The antibody Fv described here covers a patch of strands and loops on the PH domain of human Dok-7, where exposed hydrophobic side chains lie among acidic ones. None of these binders has been made or assayed, so all structures and effects on binding are computed.

Target sequence: AALVEGQVKLRDGKKWKSRWLVLRKPSPVADCLLMLVYKDKSERIKGLRERSSLTLEDICGLEPGLPYEGLVHTLAIVCLSQAIMLGFDSHEAMCAWDARIRYALG

Starting design: VH: QVQLVQSGAEVKKPGASVKVSCKAFGYGPTFGVIHWVRQAPGQGLEWVGWIDLKKGETNYAQKFQGRVTMTRDTSISTAYMELSRLRSDDTAVYYCARPSLTPRRSLIWGQGTMVTVSS VL: DIQMTQSPSSVSASVGDRVTIACRASESISNYLNWYQQRPGKAPQLLIYAASSLESGVPSRFSGSGSGTDFTLTINSLQPEDFATYYCQQSRGKPFTFGGGTKLEIK

Here is the predicted structure of the unmutated complex.
């Protein structure tokens, strides 16, 4: 089951890309996250294959609110080997994702 | 936009210490990790260790245990690597690096700092 | 630590040639394998991540394949700008480790 999902901006290289993201834990006791990336909600609901997937292991930090590349409602998920930057349309959306992810990671 | 800028080249004598700085621009000056990697002339890349910017926790490659110290100053967005008891085989370019802000499992690298150890 | 073994250590080739570079991990790293290109005097730059995915802006003449322990970087139809040193790097285990590099020289 998804921990959180929705249409967000995902930083990919030099661009923000609008994507439907699904974050979930591989198991209830996992301390990592699986991130599935779809173009939009329609692809997710139709059961189309995700455009990409990524396992977020060794999560070091979760930082909301870092102004970045024209967006201010952002959430960084930083791991030892990678970092993910998400952008949101509202402070409320950012906070909801931050809270859900923090709770799930303990 | 994310950029790491390192201090300038250093020339040192055997037995001395060197402290290389790495200033972070763009995102996360107070969180995340900074890796240090070196490259001796004509040689490959060698991981030295990492520091967690928020907690200050470090992990050093066994080869450097006891000779390397990594620190940070979050007020100026800067990480440091100090290598002591320098030997001629410590001559190398020292790079800092941090995870990219993409789902790519890759690093963003500083420009490198040449450290030359000679008698 | 996970040891990465790269071969060959160097290769001499001409513009237009096809070159293949191998990388072997001492234990399974799934697809957690990156390829970097390093030009003289510059920091390494990412070419391929997740074993086979091209970084944005990387020409399609570069390709990567493999999973588990054995990986390959292939460059089709070499161009003058491709003469550089190539490194594989695993991001499965801690610490990160790199292959010894493959220097690609113009013939």
């Amino acid at each position: 089951a998804a921990l959180v999902e929705g249409q967000v901006k995902l930083r990919d290289g030099k661009k923000w890309k609008s994507r439907w993201l699904v974050l979930r834990k591989p198991s209830p006791v996992a301390d990592c996250l699986l991130m599935l990336v779809y173009k939009d909600k329609s692809e997710r609901i139709k059961g189309l294959r995700e455009r990409s997937s990524l396992t977020l292991e060794d999560i070091c930090g979760l930082e909301p609110g870092l102004p970045y590349e024209g967006l201010v409602h952002t959430l960084a998920i930083v791991c030892l080997s990678q970092a993910i930057m998400l952008g949101f349309d509202s402070h409320e959306a950012m906070c909801a994702w931050d809270a859900r992810i923090r709770y799930a990671l303990g | 936009q994310v950029q790491l800028v390192q201090s300038g080249a250093e020339v040192k004598k055997p037995g001395a210490s060197v402290k290389v700085s790495c200033k972070a621009f763009g995102y996360g000056p107070t969180f995340g990790v900074i890796h240090w990697v070196r490259q001796a002339p004509g040689q490959g890349l060698e991981w030295v260790g990492w520091i967690d910017l928020k907690k200050g926790e470090t992990n050093y490659a066994q080869k450097f245990q006891g000779r390397v110290t990594m620190t940070r100053d979050t007020s100026i967005s800067t990480a440091y690597m100090e290598l002591s008891r320098l030997r001629s085989d410590d001559t190398a370019v020292y790079y800092c690096a941090r995870p990219s802000l993409t789902p790519r499992r890759s690093l963003i690298w500083g420009q490198g700092t040449m450290v030359t150890v000679s008698s | 630590d996970i040891q990465m073994t790269q071969s060959p250590s160097s290769v001499s080739a001409s513009v237009g040639d096809r070159v293949t570079i191998a990388c072997r991990a001492s234990e399974s790293i799934s697809n957690y394998l990156n390829w970097y290109q390093q030009r003289p005097g510059k920091a390494p730059q990412l070419l391929i991540y997740a074993a086979s995915s091209l970084e944005s802006g990387v020409p399609s003449r570069f390709s990567g394949s493999g999973s588990g322990t054995d990986f390959t970087l292939t460059i089709n139809s070499l161009q003058p700008e491709d003469f550089a040193t190539y490194y594989c790097q695993q991001s499965r285990g801690k610490p990160f480790t790199f292959g010894g590099g493959t220097k690609l020289e113009i013939k």

Numbering runs sequentially along each chain. Binder residues are marked VH or VL, and unmarked residues belong to the target.

At the outset, VH Val33, VH Trp50 and VL Lys94 surround the target's Leu80, while VH His35 hydrogen-bonds to its backbone. VH Phe31 lies across Glu63, Leu66, Ala76 and Val78, and VH Tyr27 rests on Tyr68. The CDR-H3 loop follows Ser81, Gln82 and Ala83, with backbone hydrogen bonds to the last. Salt bridges link VH Lys54 to Glu63, VH Arg104 to Asp12 and VL Arg92 to Glu57.

The first variant combines VH Asp52Asn, VH Thr102Asp and VL Pro95Arg, and predicted affinity increases sharply. Where VH Asp52 only grazes Cys60, the asparagine hydrogen-bonds to its backbone, plausibly because an amide can donate a hydrogen bond and a carboxylate cannot. VH Asp102 gives up the threonine's contact with Asp12 and backbone bond to Ala83, and merely brushes Tyr68. VH Ser100 also loses its bond to Ala83, while VH Pro99 gains Val78. VL position 95 has no steady contact either way. No single swap can be credited, and all three are carried forward.

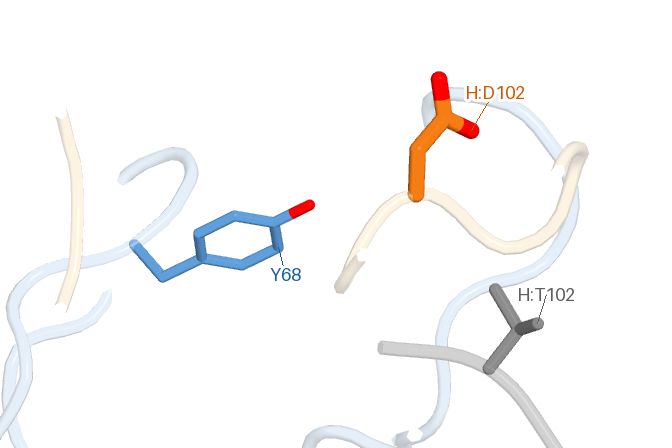
VH Thr102Asp near Tyr68, with the old binder laid onto the new pose, the old side chain gray, the new one orange and the target blue. Dashes in these pictures mark polar contacts in a single prediction; the text follows the consensus of the predictions, so the two can differ.

With VH Val33Leu, VH Trp50Tyr and VL Lys94Arg together, predicted affinity is far lower. All three original residues touch Leu80, and VL Lys94 also pairs with Asp58. The variant cannot be placed reliably on the target, so its contacts are unknown. Even conservative swaps may spoil a fit when made around the same side chain, and these are dropped.

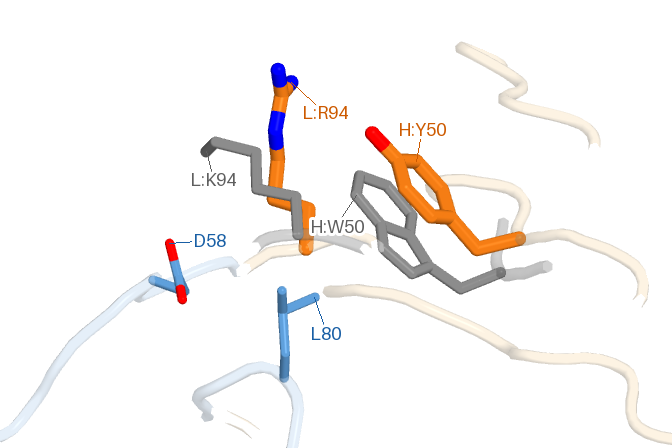
VL Lys94Arg and VH Trp50Tyr beside Asp58 and Leu80, laid onto the earlier design's pose.

VH Val33Glu alone decreases predicted affinity steeply and is discarded. The valine sits against Cys60 and Leu80, whereas the glutamate variant has no dependable binding position. A likely reason is the cost of burying a charge against nonpolar side chains.

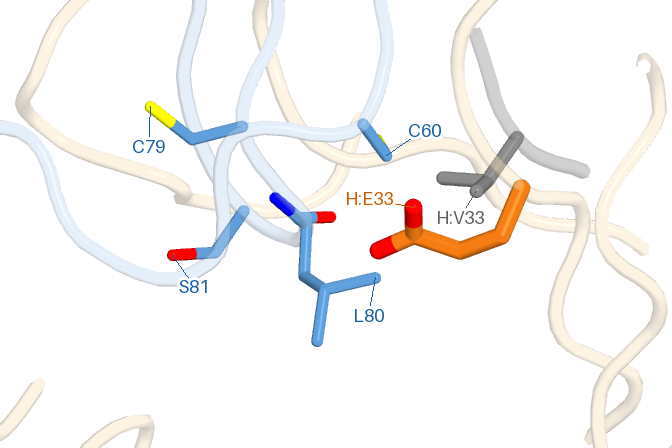
VH Val33Glu on the earlier design's pose, with Cys60, Cys79, Leu80 and Ser81.

Predicted affinity is much lower for VH Trp50Met, VH Asn52Trp and VH Leu101Trp, so none is kept. The replaced residues supply, respectively, contact with Leu80, the hydrogen bond to Cys60, and contact with Tyr68 and Met85. No trustworthy model of the new complex emerges. Two new tryptophans may crowd the interface, but their effects cannot be separated from that of the methionine.

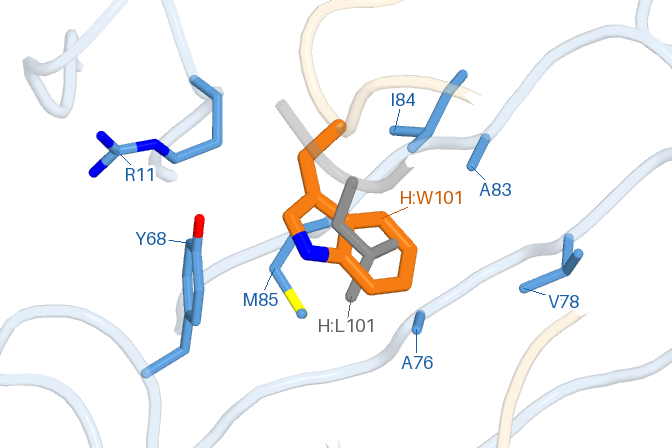
VH Leu101Trp among target residues including Tyr68, Ala83 and Met85.

The single swap VH Pro103Asp brings a large increase in predicted affinity. The proline's contact with Arg11 goes, and the aspartate lands near Asp12, a like charge that should repel it. The gains appear next door, where VH Asp102 now forms backbone hydrogen bonds with Gly13 and Lys14 and leans on Lys14. Removing the rigid proline probably lets CDR-H3 settle against this target loop. The variant becomes the best design so far.

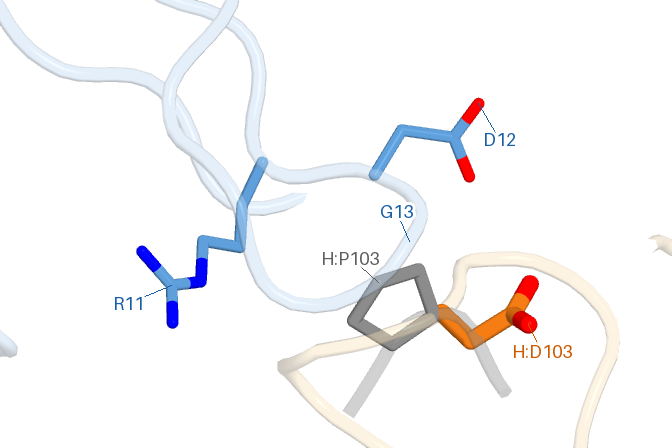
VH Pro103Asp with the target's Arg11, Asp12 and Gly13.

VH Lys54Arg leaves predicted affinity about the same. Arginine makes a salt bridge with Glu63, which the lysine hardly reaches in this model, but VH Tyr27 loses contact with Leu66. The gain and loss may cancel, and the lysine stays.

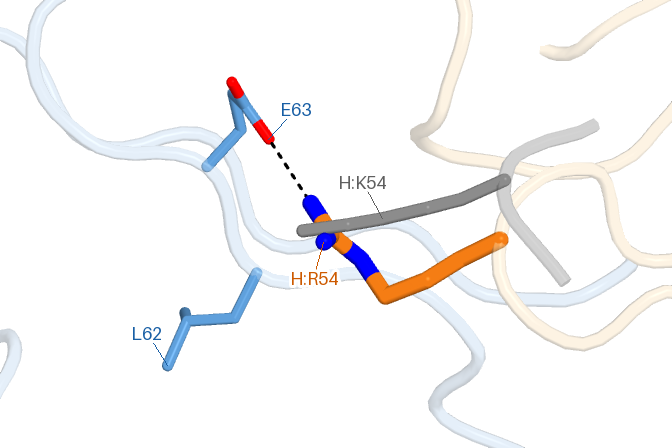
VH Lys54Arg beside Leu62 and Glu63.

For VH Val33Trp, predicted affinity is lower. Tryptophan keeps the valine's contacts with Cys60 and Leu80, and adds both packing and a hydrogen bond at Cys79. VH Phe31 gains Gly61 and Leu62, and VH His35 presses on Leu80, yet VH Asn52 loses its hydrogen bond to Cys60. The bulky ring may displace its neighbours at a cost that the extra contacts do not repay. Valine is retained.

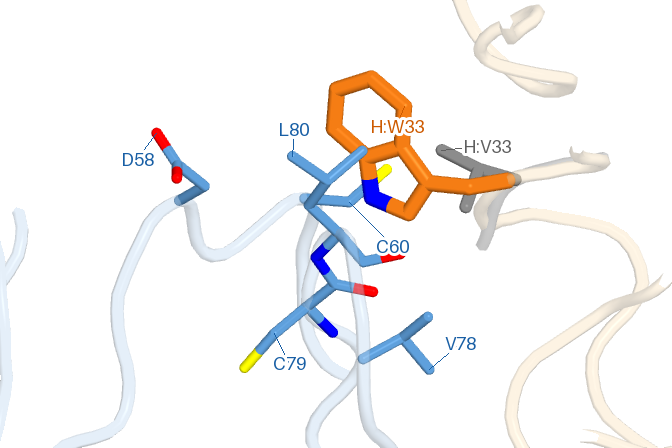
VH Val33Trp with Asp58, Cys60, Val78, Cys79 and Leu80.

Predicted affinity is essentially unchanged by VL Ser52Thr. Neither side chain at this CDR-L2 position has a lasting contact with the target, so the added methyl group presumably has nothing to act on. The swap is not adopted.

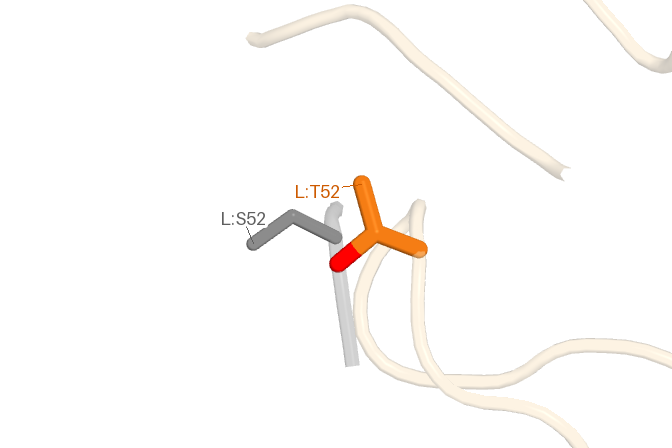
VL Ser52Thr, with no target residue close enough to draw.

Tried by itself, VL Lys94Arg makes no appreciable difference to predicted affinity. Lysine lies against Asp58 and Leu80, and arginine keeps the Leu80 contact while forming a salt bridge with Asp58. Either long, positive side chain seems to serve, and lysine remains. This suggests that the earlier loss with VH Val33Leu and VH Trp50Tyr owes more to those swaps, or to the combination.

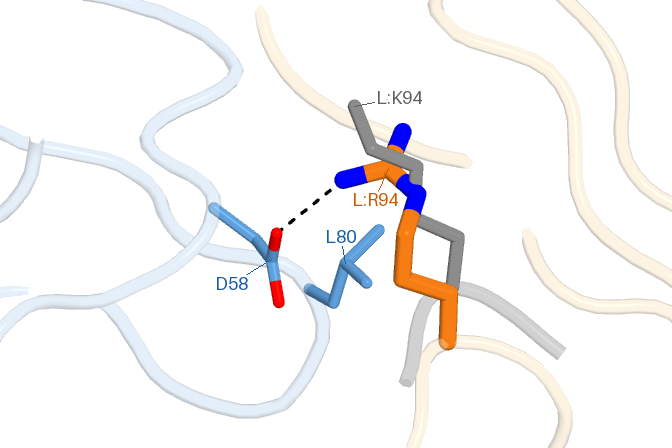
VL Lys94Arg next to Asp58 and Leu80.

With VH Leu107Phe, predicted affinity increases. Leucine scarcely reaches Ser81, while phenylalanine rests against it, although VH Pro99 loses its own contact there. The larger, flat side chain appears to fill space that leucine leaves open, and it joins the best design so far.

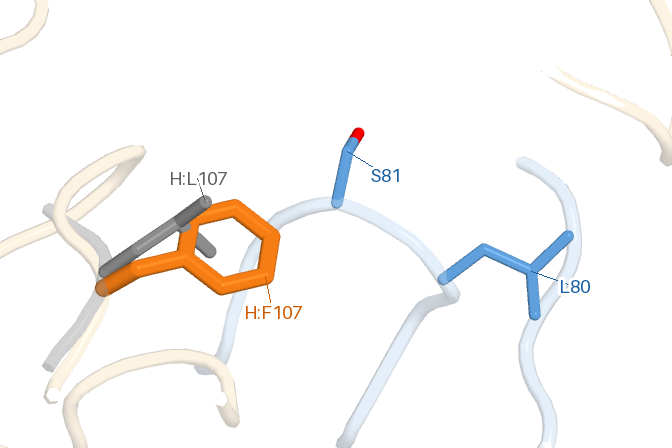
VH Leu107Phe beside Leu80 and Ser81.

The next variant carries VH Asp102Ser, VH Asp103Ala and VH Arg104Pro, and predicted affinity decreases. By this stage VH Asp102 has a salt bridge with Arg11, a hydrogen bond to Tyr68, packing against Lys14 and Tyr68, and a backbone bond to Gly13. Serine holds on to Gly13 alone. VH Ala103 removes the like charge near Asp12, but loses a hydrogen bond to Gly13 and only skims Ala83. VH Pro104 keeps the arginine's contact with Ile84 and adds Leu54. The lost polar network probably outweighs these gains, and the set is left behind.

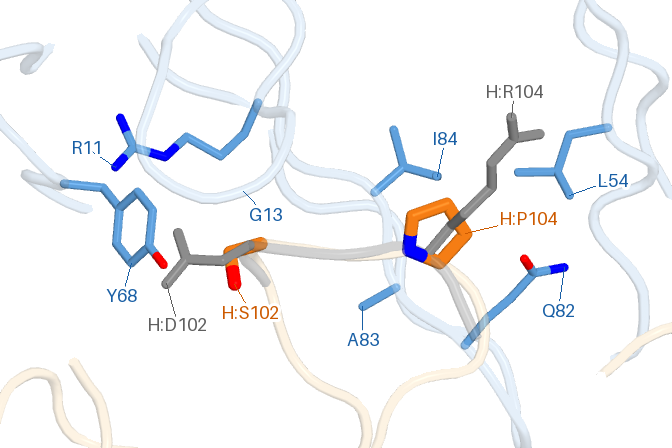
VH Asp102Ser and VH Arg104Pro with target residues including Arg11, Gly13, Leu54, Tyr68 and Ile84.

Predicted affinity holds level with VH Asn52Thr. Threonine trades the hydrogen bond to the Cys60 backbone for packing against that residue, and VH Lys54 loses the salt bridge with Glu63 that it has in the best design so far. The hydrogen bond thus seems replaceable by a small side chain that fits, though asparagine stays.

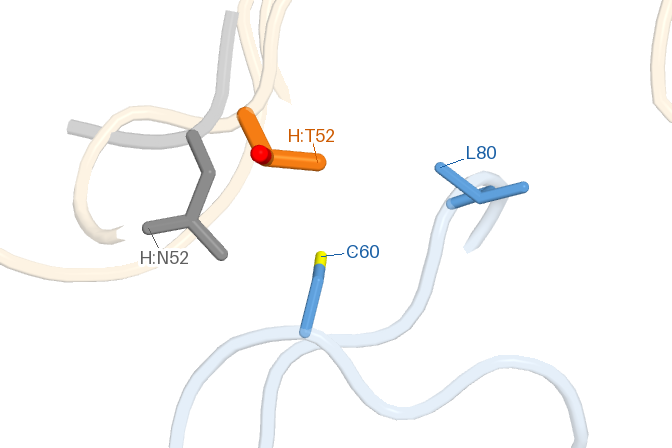
VH Asn52Thr near Cys60 and Leu80.

Combining VH Lys55Asn, VH Arg104Ile and VL Tyr32Arg gives higher predicted affinity. Whereas VH Arg104 touches only Ile84, isoleucine nestles among Leu10, Asp12, Leu54 and Ile84, and its backbone hydrogen-bonds to Asp12. A branched hydrocarbon should suit this largely nonpolar patch. VL Arg32 still lies against Glu57 and replaces the tyrosine's hydrogen bond with a salt bridge, while VH position 55 stays off the target. In addition, VH Lys54 settles against Glu63 and VH Pro99 regains Ser81. The isoleucine and arginine are both plausible contributors, but neither is tested alone. All three swaps go forward.

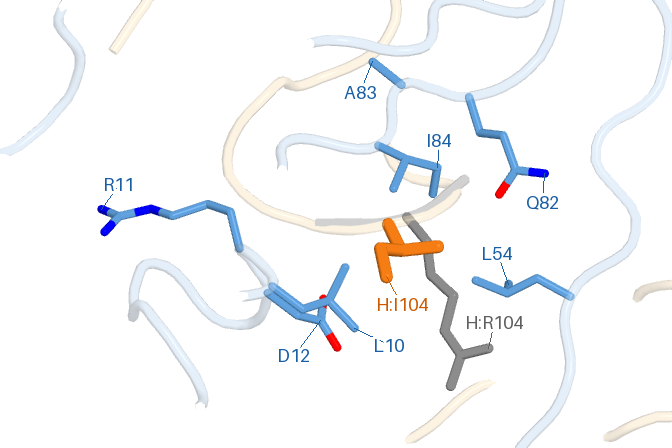
VH Arg104Ile among target residues including Leu10, Asp12, Leu54 and Ile84.

After VH Ser100Leu, predicted affinity is far lower, so the serine is kept. Both side chains make only glancing contact with Ala83, which does not explain the drop. Farther away, VH Phe31 loses Leu66 and VH Lys54 comes near a like charge, the target's Arg102. A small residue may be needed here to preserve the shape of CDR-H3 and the seating of the Fv.

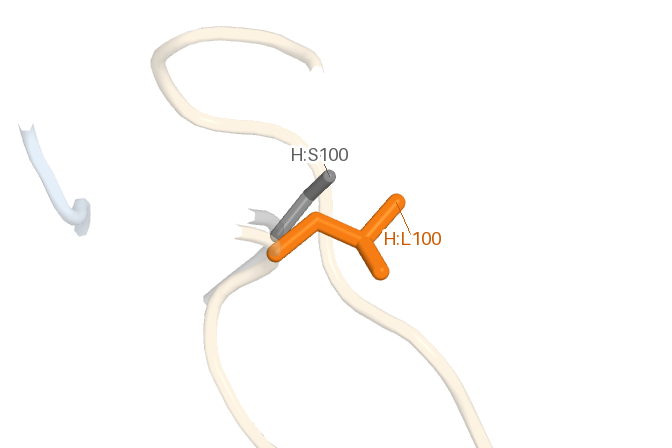
VH Ser100Leu, with no target residue near enough to be shown.

Predicted affinity decreases when VH Asp103Trp, VL Ser91Val and VL Lys94Phe are made together. The tryptophan lies on Gly13 and Lys14 and avoids the like charge at Asp12, but lacks the aspartate's hydrogen bond to Gly13. VL Val91 meets Ser81 more fully than serine does, while VL Phe94 retains little of the lysine's contact with Leu80. VH Arg105 gains Leu54, and VH Pro99 loses Ser81. The missing hydrogen bond or the looser cover on Leu80 could be responsible, and the variant is set aside.

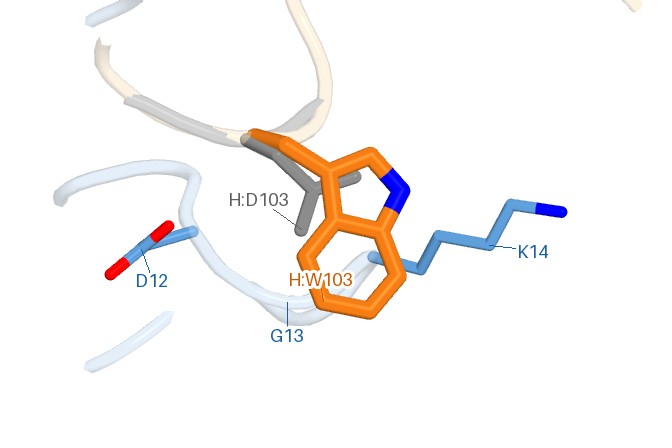
VH Asp103Trp with Asp12, Gly13 and Lys14.

A variant with VH His35Arg, VH Arg105His and VL Phe96Met has lower predicted affinity and is not taken up. VH Arg35 preserves the hydrogen bond to the Leu80 backbone, and VH His105 firms up a faint contact with Leu54, but VL Met96 loses the phenylalanine's hold on Leu80. VL Lys94 gains a salt bridge with Asp58 and VH Phe31 gains Gly61, yet that ring leaves Leu66 and Ala76, and VH Tyr27 leaves Tyr68. Reduced aromatic packing is a reasonable explanation, though it cannot be pinned on one swap.

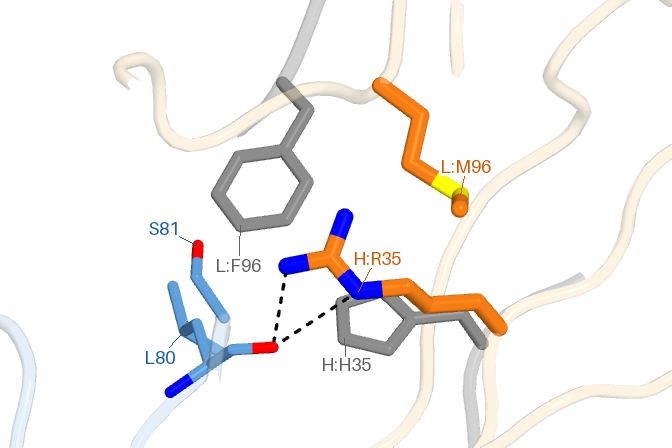
VH His35Arg and VL Phe96Met beside Leu80 and Ser81.

The best design overall carries Asp52Asn, Lys55Asn, Thr102Asp, Pro103Asp, Arg104Ile and Leu107Phe in VH, with Tyr32Arg and Pro95Arg in VL. Its predicted affinity is far higher than that of the starting design, and its interface is modelled with confidence.

Final design: VH: QVQLVQSGAEVKKPGASVKVSCKAFGYGPTFGVIHWVRQAPGQGLEWVGWINLKNGETNYAQKFQGRVTMTRDTSISTAYMELSRLRSDDTAVYYCARPSLDDIRSFIWGQGTMVTVSS VL: DIQMTQSPSSVSASVGDRVTIACRASESISNRLNWYQQRPGKAPQLLIYAASSLESGVPSRFSGSGSGTDFTLTINSLQPEDFATYYCQQSRGKRFTFGGGTKLEIK

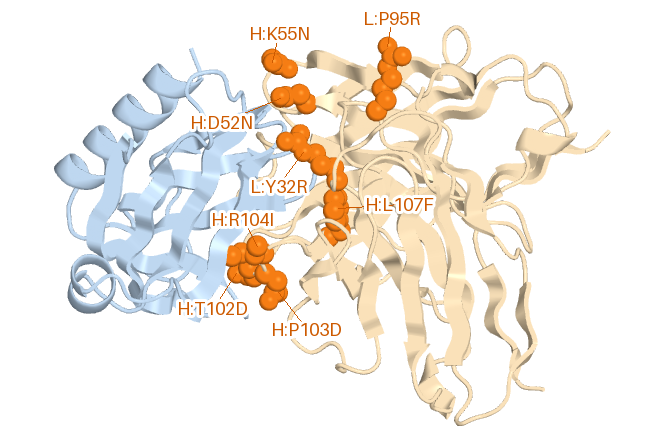
The whole final complex, with the target pale blue, the binder pale orange and side chains that differ from the start as orange spheres.

Against this target, the predictions favor a close-fitting collar around Leu80, built from compact, nonpolar VH Val33, aromatic VH Trp50 and VL Phe96, and lysine or arginine at VL 94, with a hydrogen-bond donor at VH 35. Beside it, they favor phenylalanine at VH 107 against Ser81 and a small neutral polar residue at VH 52 against Cys60. The rings of VH Tyr27 and VH Phe31 cover the surface around Tyr68 and Leu66.

In CDR-H3, they favor aspartates at VH 102 and VH 103, bonding to the target's stretch from Arg11 to Lys14, with the clearest evidence at VH 103. Hydrophobic VH Ile104 and positive VL Arg32, facing Glu57, are supported as part of a group. Added salt bridges to Asp58 or Glu63 bring no predicted gain by themselves. The changes to avoid are a negative charge or a bulky ring at VH 33, a large side chain such as leucine at VH 100, proline at VH 103, and combinations that strip the polar contacts of CDR-H3 or loosen the packing around Leu80.